# Reading a minibinder's interface with the ribonuclease P protein

A phenylalanine at the end of a helix, with leucines on one side and lysines on the other, marks the binding site on our target, the ribonuclease P protein component from Bacteroidota. The binder is a 65-residue minibinder with two helices joined by a long loop.

Target sequence: MPQTFAKSERLCSKKILSELFKKGSTSVRTFYLFPFRMLYIPQSETNPDSETSPPAIVITVPKRIFKRAVDRNLIRRRVREAYRLNKDKLGPEKTPPAYIAFLYTAKQIISFEEIEKGMKLALKKM

Starting binder: PSPEEIERMRERFDFLREFYNVLADNFEAGGDPDDELAPFVTDEDLAEKREFLDEFERDLRAAEQ

Computed backbone of the complex, before any changes:
Amino acid sequence: MPQTFAKSERLCSKKILSELFKKGSTSVRTFYLFPFRMLYIPQSETNPDSETSPPAIVITVPKRIFKRAVDRNLIRRRVREAYRLNKDKLGPEKTPPAYIAFLYTAKQIISFEEIEKGMKLALKKM
Amino acid sequence: PSPEEIERMRERFDFLREFYNVLADNFEAGGDPDDELAPFVTDEDLAEKREFLDEFERDLRAAEQ
Repeated sequence: MPQTFAKSERLCSKKILSELFKKGSTSVRTFYLFPFRMLYIPQSETNPDSETSPPAIVITVPKRIFKRAVDRNLIRRRVREAYRLNKDKLGPEKTPPAYIAFLYTAKQIISFEEIEKGMKLALKKM
Repeated sequence: PSPEEIERMRERFDFLREFYNVLADNFEAGGDPDDELAPFVTDEDLAEKREFLDEFERDLRAAEQ
């Protein structure tokens, strides 16, 4: 897929940082479900003229624990794939979040099956 | 504030502190060019976020008194 995918991710990444550290926000939800700590931001916090779109996600992996870029990228690929396969669990009755931030909290690279188990539960809780 | 509100403040603060620490550690370790957040994590951004966290922590500690 072309680089247009990366441009929309950059716009969402900037917005996620500004929304996380926004004074007075009460709609941000945080929780922990192994292997993630995560935050999501509802659509209603975005520009009123924003078009309906699938949630944008960001995945942060600590370099202190995972010093090799190849290992961090493997984690990101597994998390993105688990998200892609299971994002329909958000359900048609719920307004999807605008942004989801995943912080990878496991101290080792865990299997795709374990990542997917956590992802399924996290998406249902959203 | 109610006990429930204080607990929500604590949970938000704990998440934001942990997230900030990872962003700051990654930045100090030379950044991560494959992290989509990296272009927006600068010295100035981290300083602003540190000040926000300090204010949030003061508010939380005051509410816990």

All structures and outcomes here are computed predictions, and none has been measured at the bench. Each round makes substitutions in the best binder so far, called the parent sequence.

## Round 1: K49→V

Binder K49, in helix 2, lies against target L17 and F21. Once K49→V is introduced, the predicted interaction weakens. Valine keeps F21 but loses L17, probably because it lacks the reach of lysine's hydrocarbon stem.

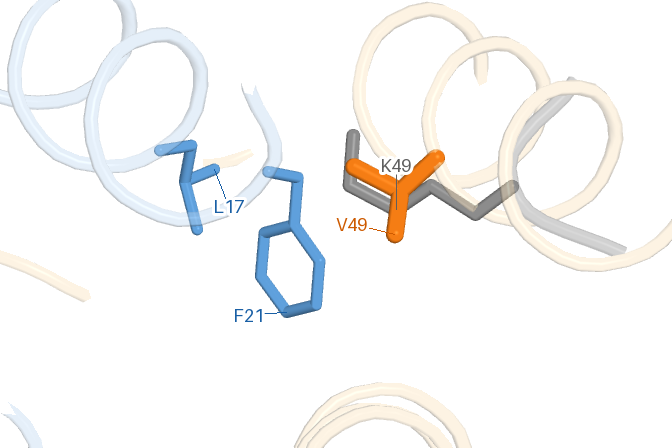
K49→V near target L17 and F21, with the old side chain gray, the new one orange and target residues blue. In every panel, a dashed line is a polar contact in that particular model; the text goes by what most predictions agree on, which may be fewer bonds.

## Round 2: F19→N and E36→P

Binder F19, in helix 1, touches target L20, F21 and T60, while loop residue E36 pairs with target R80 near the like-charged E9. After both substitutions, the binder shows a large loss in predicted affinity. No reliable pose emerges, so contacts cannot assign the blame.

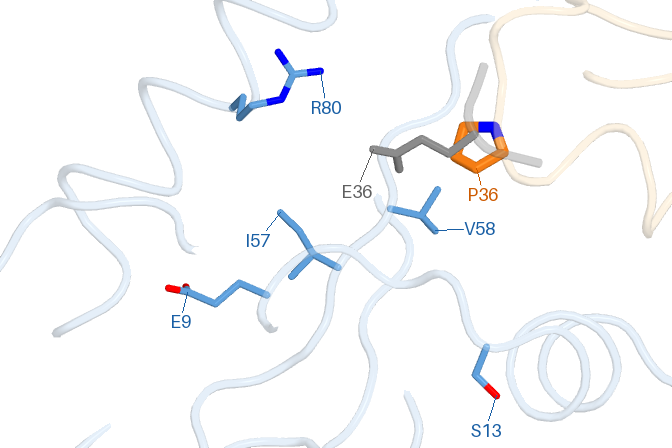
E36→P with target E9, S13, V58 and R80.

## Round 3: D35→Y

Binder D35, in the loop, only grazes target I59, T60 and R76. What D35→Y does, basically, is reduce predicted binding. Tyrosine rests against R76, but that arginine may prefer a negatively charged neighbour.

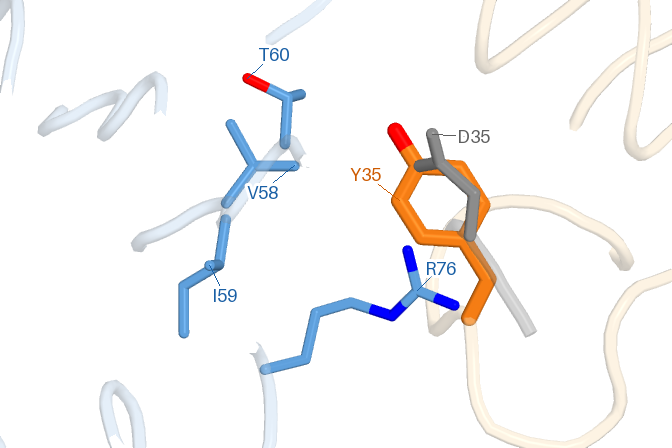
D35→Y with target V58, I59, T60 and R76.

## Round 4: A29→G

Binder A29, in the loop, touches target K63 and hydrogen-bonds to it through the backbone. Once A29→G is introduced, the modelled interaction strengthens, and the substitution is kept. Glycine has no lasting contact, but binder D35 gains a salt bridge to target R76. A more permissive backbone may let the loop settle better.

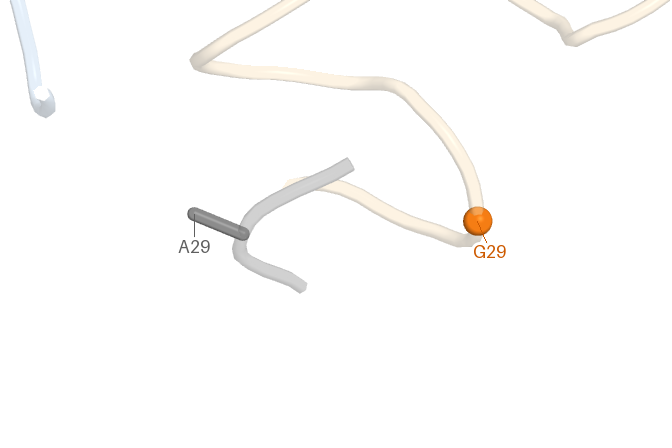
A29→G, with the old binder overlaid on the new pose and no target residue close enough to draw.

## Round 5: N26→Y

Binder N26, in helix 1, hydrogen-bonds to the backbone of target V61 and K63. After N26→Y, predicted affinity falls far below that of the parent sequence. Tyrosine bonds to target R76 instead, suggesting that its ring cannot fit where the small amide meets the backbone.

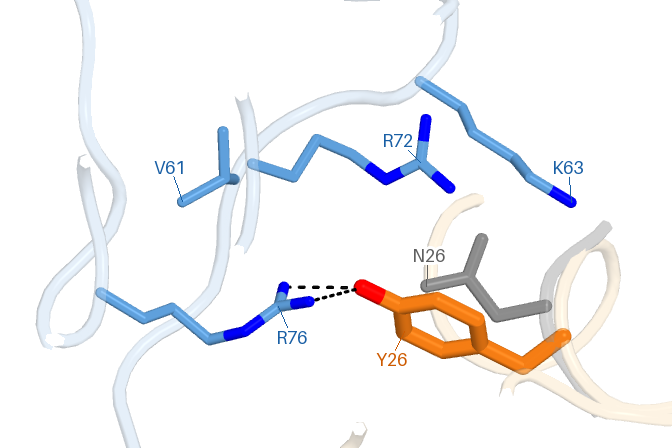
N26→Y with target V61, K63, R72 and R76, the old binder overlaid on the new pose.

## Round 6: E36→P

Binder E36, attracted to target R80 but close to E9, now changes alone. What E36→P does is boost predicted binding, so it joins the parent sequence. Proline nestles against target F5 and R76, plausibly relieving repulsion while stiffening the loop. This points to F19→N as the likely problem in round 2.

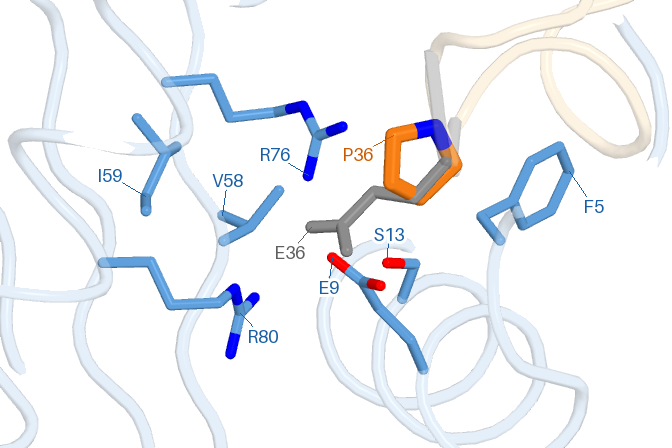
E36→P with target F5, E9, R76 and R80.

## Round 7: D34→E

Binder D34, in the loop, brushes the target's N-terminus, N73 and R76. Once D34→E is introduced, the predicted interaction persists essentially unaltered, and D34 stays. The longer acid hydrogen-bonds to N73, apparently for little net benefit.

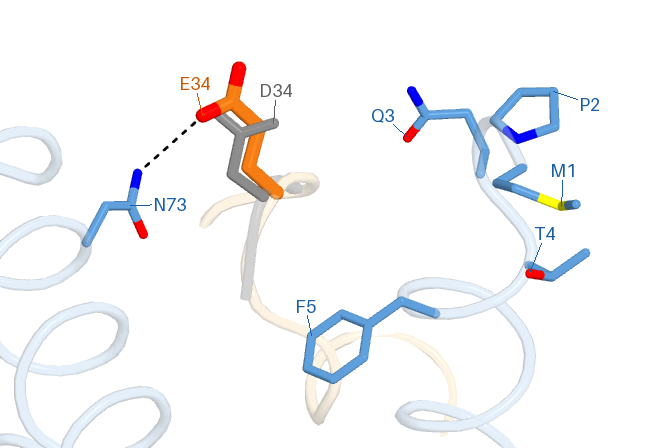
D34→E with target M1, T4, F5 and N73.

## Round 8: F15→Q

Binder F15, in helix 1, covers target strand residues T30, R37, M38, L39 and A101. After F15→Q, the binder shows a steep loss in computed affinity. Glutamine merely skims target V28 and R29, and the pose shifts, suggesting that the ring anchors this helix.

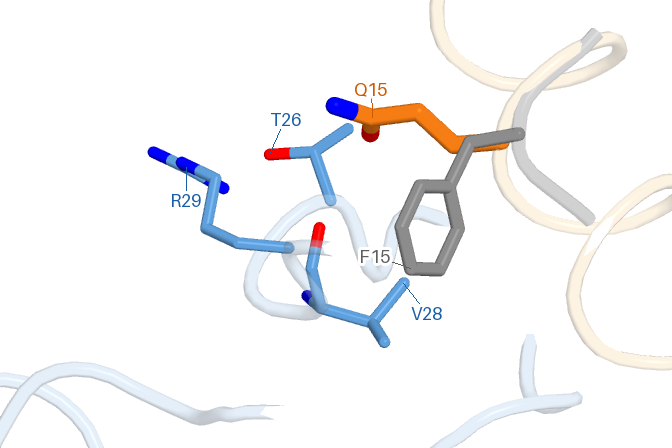
F15→Q with target T26, V28 and R29, the old binder overlaid on the new pose.

## Round 9: R12→L

Binder R12, in helix 1, hydrogen-bonds to the backbone of target L20 and K22 and leans on V28. The effect of R12→L is to reduce predicted binding. Leucine retains V28, so the loss probably reflects the hydrogen bonds its side chain cannot donate.

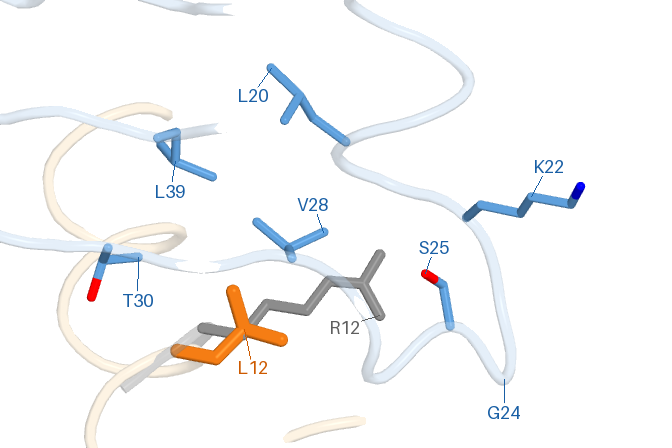
R12→L with target L20, K22, G24 and V28.

## Round 10: R12→E and F15→Y

Binder R12 holds the target's backbone, and F15 covers its strands. Once R12→E and F15→Y are introduced, the predicted interaction weakens sharply. The pose shifts, glutamate finds no stable partner, and tyrosine keeps only target T30 and R37. Lost hydrogen bonds or a poorly accommodated hydroxyl could each contribute.

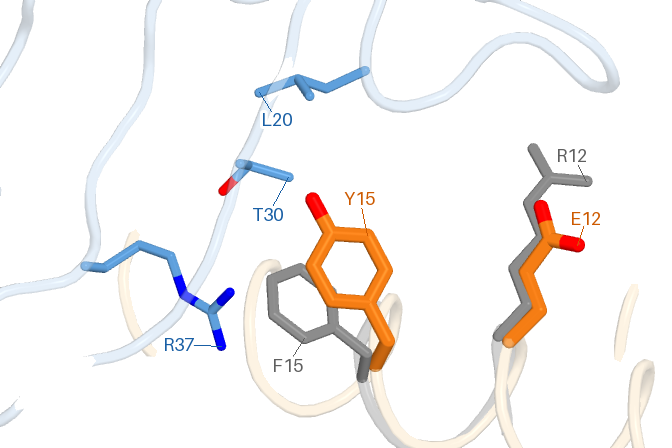
R12→E and F15→Y with target L20, T30 and R37, the old binder overlaid on the new pose.

## Round 11: D45→W and R61→E

Binder D45 and R61, both in helix 2, have no persistent target contacts. After D45→W and R61→E, the binder shows a gain in predicted affinity, and both are carried forward. Tryptophan lies against target L17 and F21, while E61 stays unengaged. Covering that hydrophobic patch is a plausible explanation, though neither substitution is tested alone.

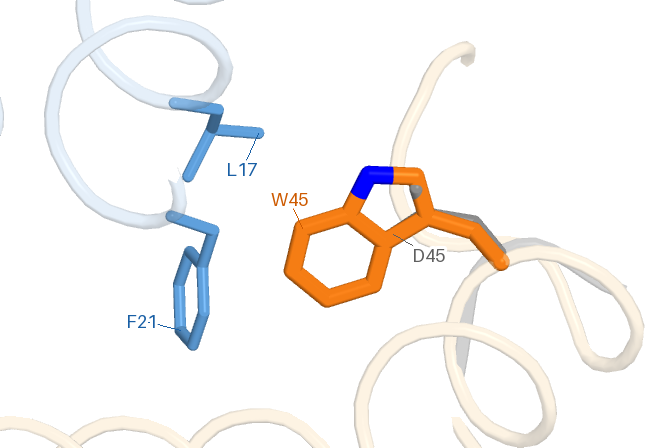
D45→W with target L17 and F21.

## Round 12: L37→I

Binder L37, in the loop, contacts target S13, L17 and V58. What L37→I does, basically, is leave predicted binding as it is, so leucine stays. Isoleucine keeps only L17, but new salt bridges from binder D32 to target R72 and R76 may compensate.

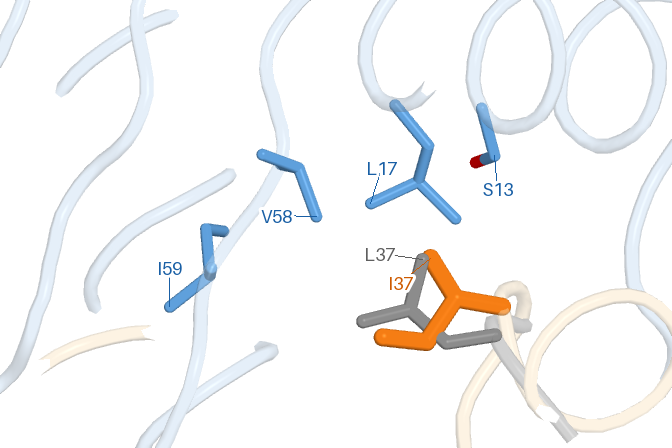
L37→I with target S13, L17, V58 and I59.

## Round 13: D35→K and K49→I

Binder D35 pairs with target R76, and binder K49 touches target F21. Once D35→K and K49→I are introduced, the modelled interaction weakens greatly. There is no trustworthy pose to inspect, although lysine beside R76 could be repelled, and isoleucine may share valine's limited reach.

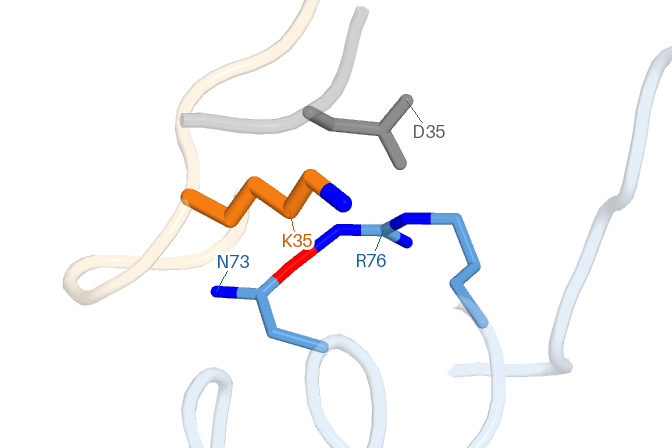
D35→K with target N73 and R76, the variant overlaid on the earlier design's pose.

## Round 14: A62→V

Binder A62, late in helix 2, makes no lasting target contact. After A62→V, predicted affinity is about level with the parent sequence, which is retained. Valine is equally unengaged, probably explaining the indifference.

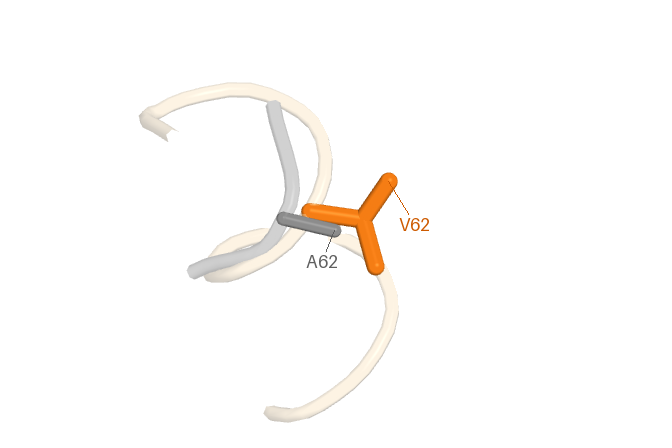
A62→V, with no target residue close enough to draw.

## Round 15: E18→R and F52→I

Binder E18, in helix 1, pairs with target R37 and touches L103; binder F52, in helix 2, covers target F21, K22 and K23. What these substitutions do is reduce predicted binding. Arginine loses the salt bridge and isoleucine scarcely reaches F21, so either could be responsible.

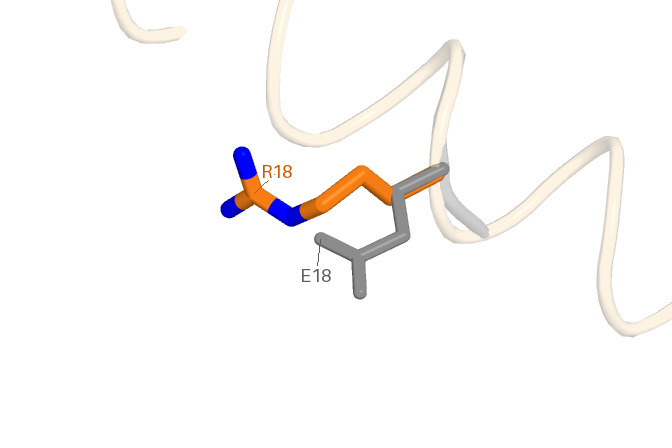
E18→R, with the old binder overlaid on the new pose and no target residue close enough to draw.

## Round 16: F15→V and L23→M

In binder helix 1, F15 spans the target's strands, while L23 grazes target L17 and T60. Once F15→V and L23→M are introduced, the predicted interaction weakens severely. Methionine settles against L17, but valine retains only target T30 and L39. Losing the ring is the likelier cause, given round 8.

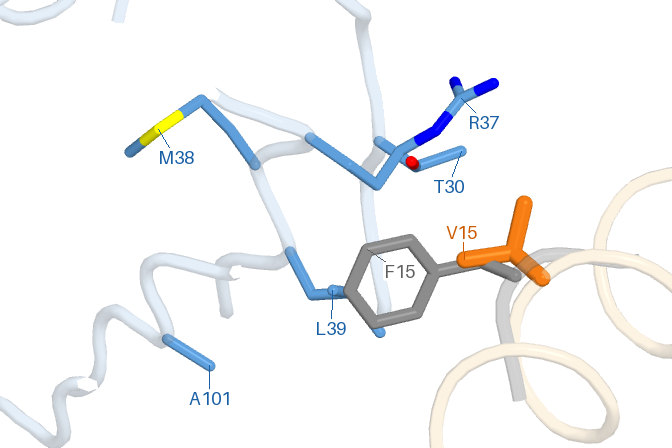
F15→V with target T30, R37, M38, L39 and A101.

## Round 17: V41→F

Binder V41, in the loop, lightly brushes target L17. After V41→F, the binder shows a large loss in expected affinity. Phenylalanine gains contact with L17, but binder D32 loses its hydrogen bond to target N73, and binder P36 leaves target R76. The added bulk may displace the loop.

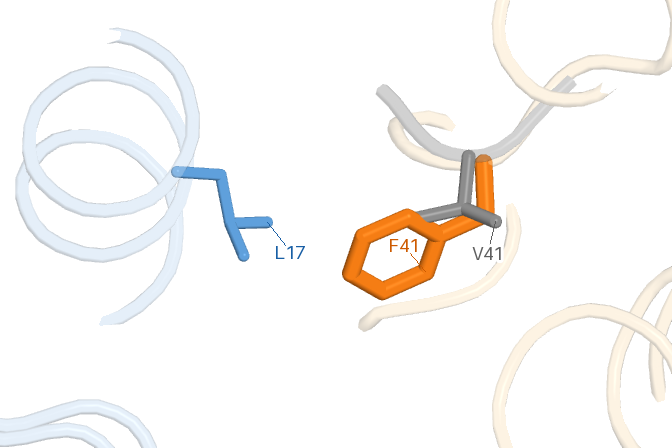
V41→F with target L17.

## Round 18: P36→R and F52→L

Binder P36 now touches target E9 and R76, and binder F52 covers target F21 through K23. The net effect of P36→R and F52→L is to reduce predicted binding. Arginine pairs with E9 but approaches the target's positive R80, while leucine hardly meets F21. Both repulsion and lost packing may matter.

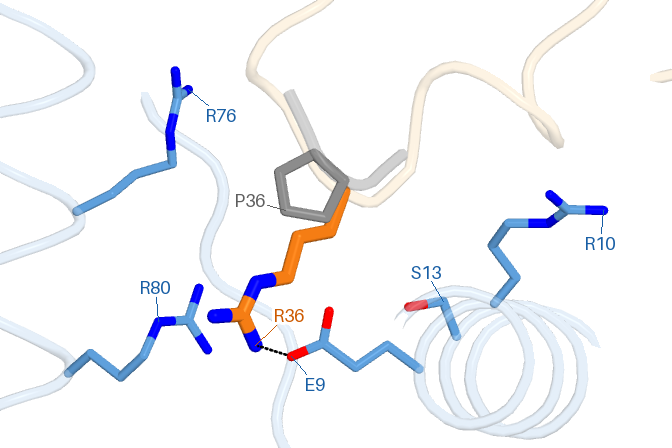
P36→R with target E9, R10, R76 and R80.

## Round 19: G29→A

Binder G29 has no stable target contact, and this substitution restores the starting residue. Once G29→A is introduced, the predicted interaction weakens. Backbone hydrogen bonds to target K63 return, but binder D32 loses target A69 and N73. As in round 4, the loop's overall fit seems to outweigh those bonds.

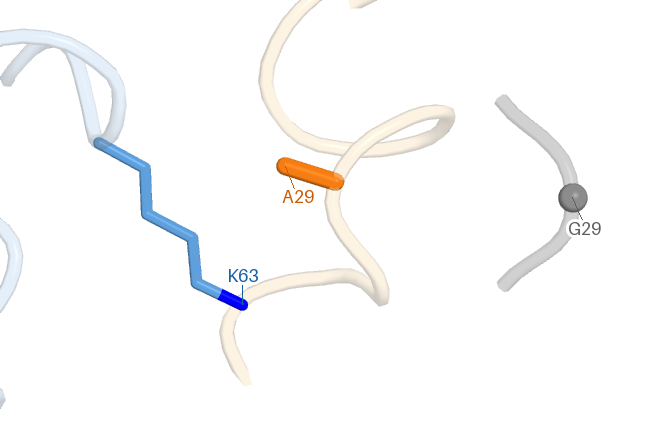
G29→A with target K63, the old binder overlaid on the new pose.

## The final design

The best design carries A29→G, E36→P, D45→W and R61→E. It has a confidently modelled interface and is predicted to bind far better than the starting binder.

Final sequence: PSPEEIERMRERFDFLREFYNVLADNFEGGGDPDDPLAPFVTDEWLAEKREFLDEFERDLEAAEQ

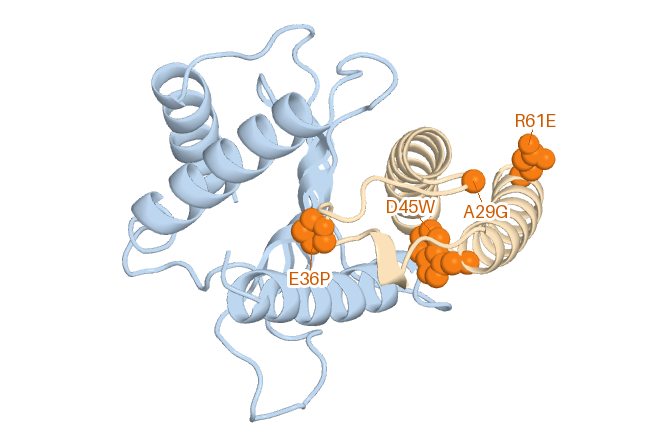
The final complex, with the target pale blue, the binder pale orange and side chains that differ from the start as orange spheres.

## What this target wants

The predictions favor a hydrophobic core edged by well-placed polar groups. In binder helix 1, that means phenylalanine at 15 against the target's strands, and probably at 19 beside target L20 and F21. Arginine at 12 and asparagine at 26 supply hydrogen bonds to the target's backbone, while an acid at 18 appears to suit target R37.

In binder helix 2, the favored design surrounds target F21 with large or long side chains: W45, K49, F52 and the untested L53. In the loop, the predictions favor glycine at 29, proline at 36, aspartate at 35 facing target R76, and leucine or isoleucine at 37.

They argue against replacing the interface phenylalanines, putting bulky rings at binder positions 26 or 41, and, more tentatively, placing positive charges beside the target's arginines.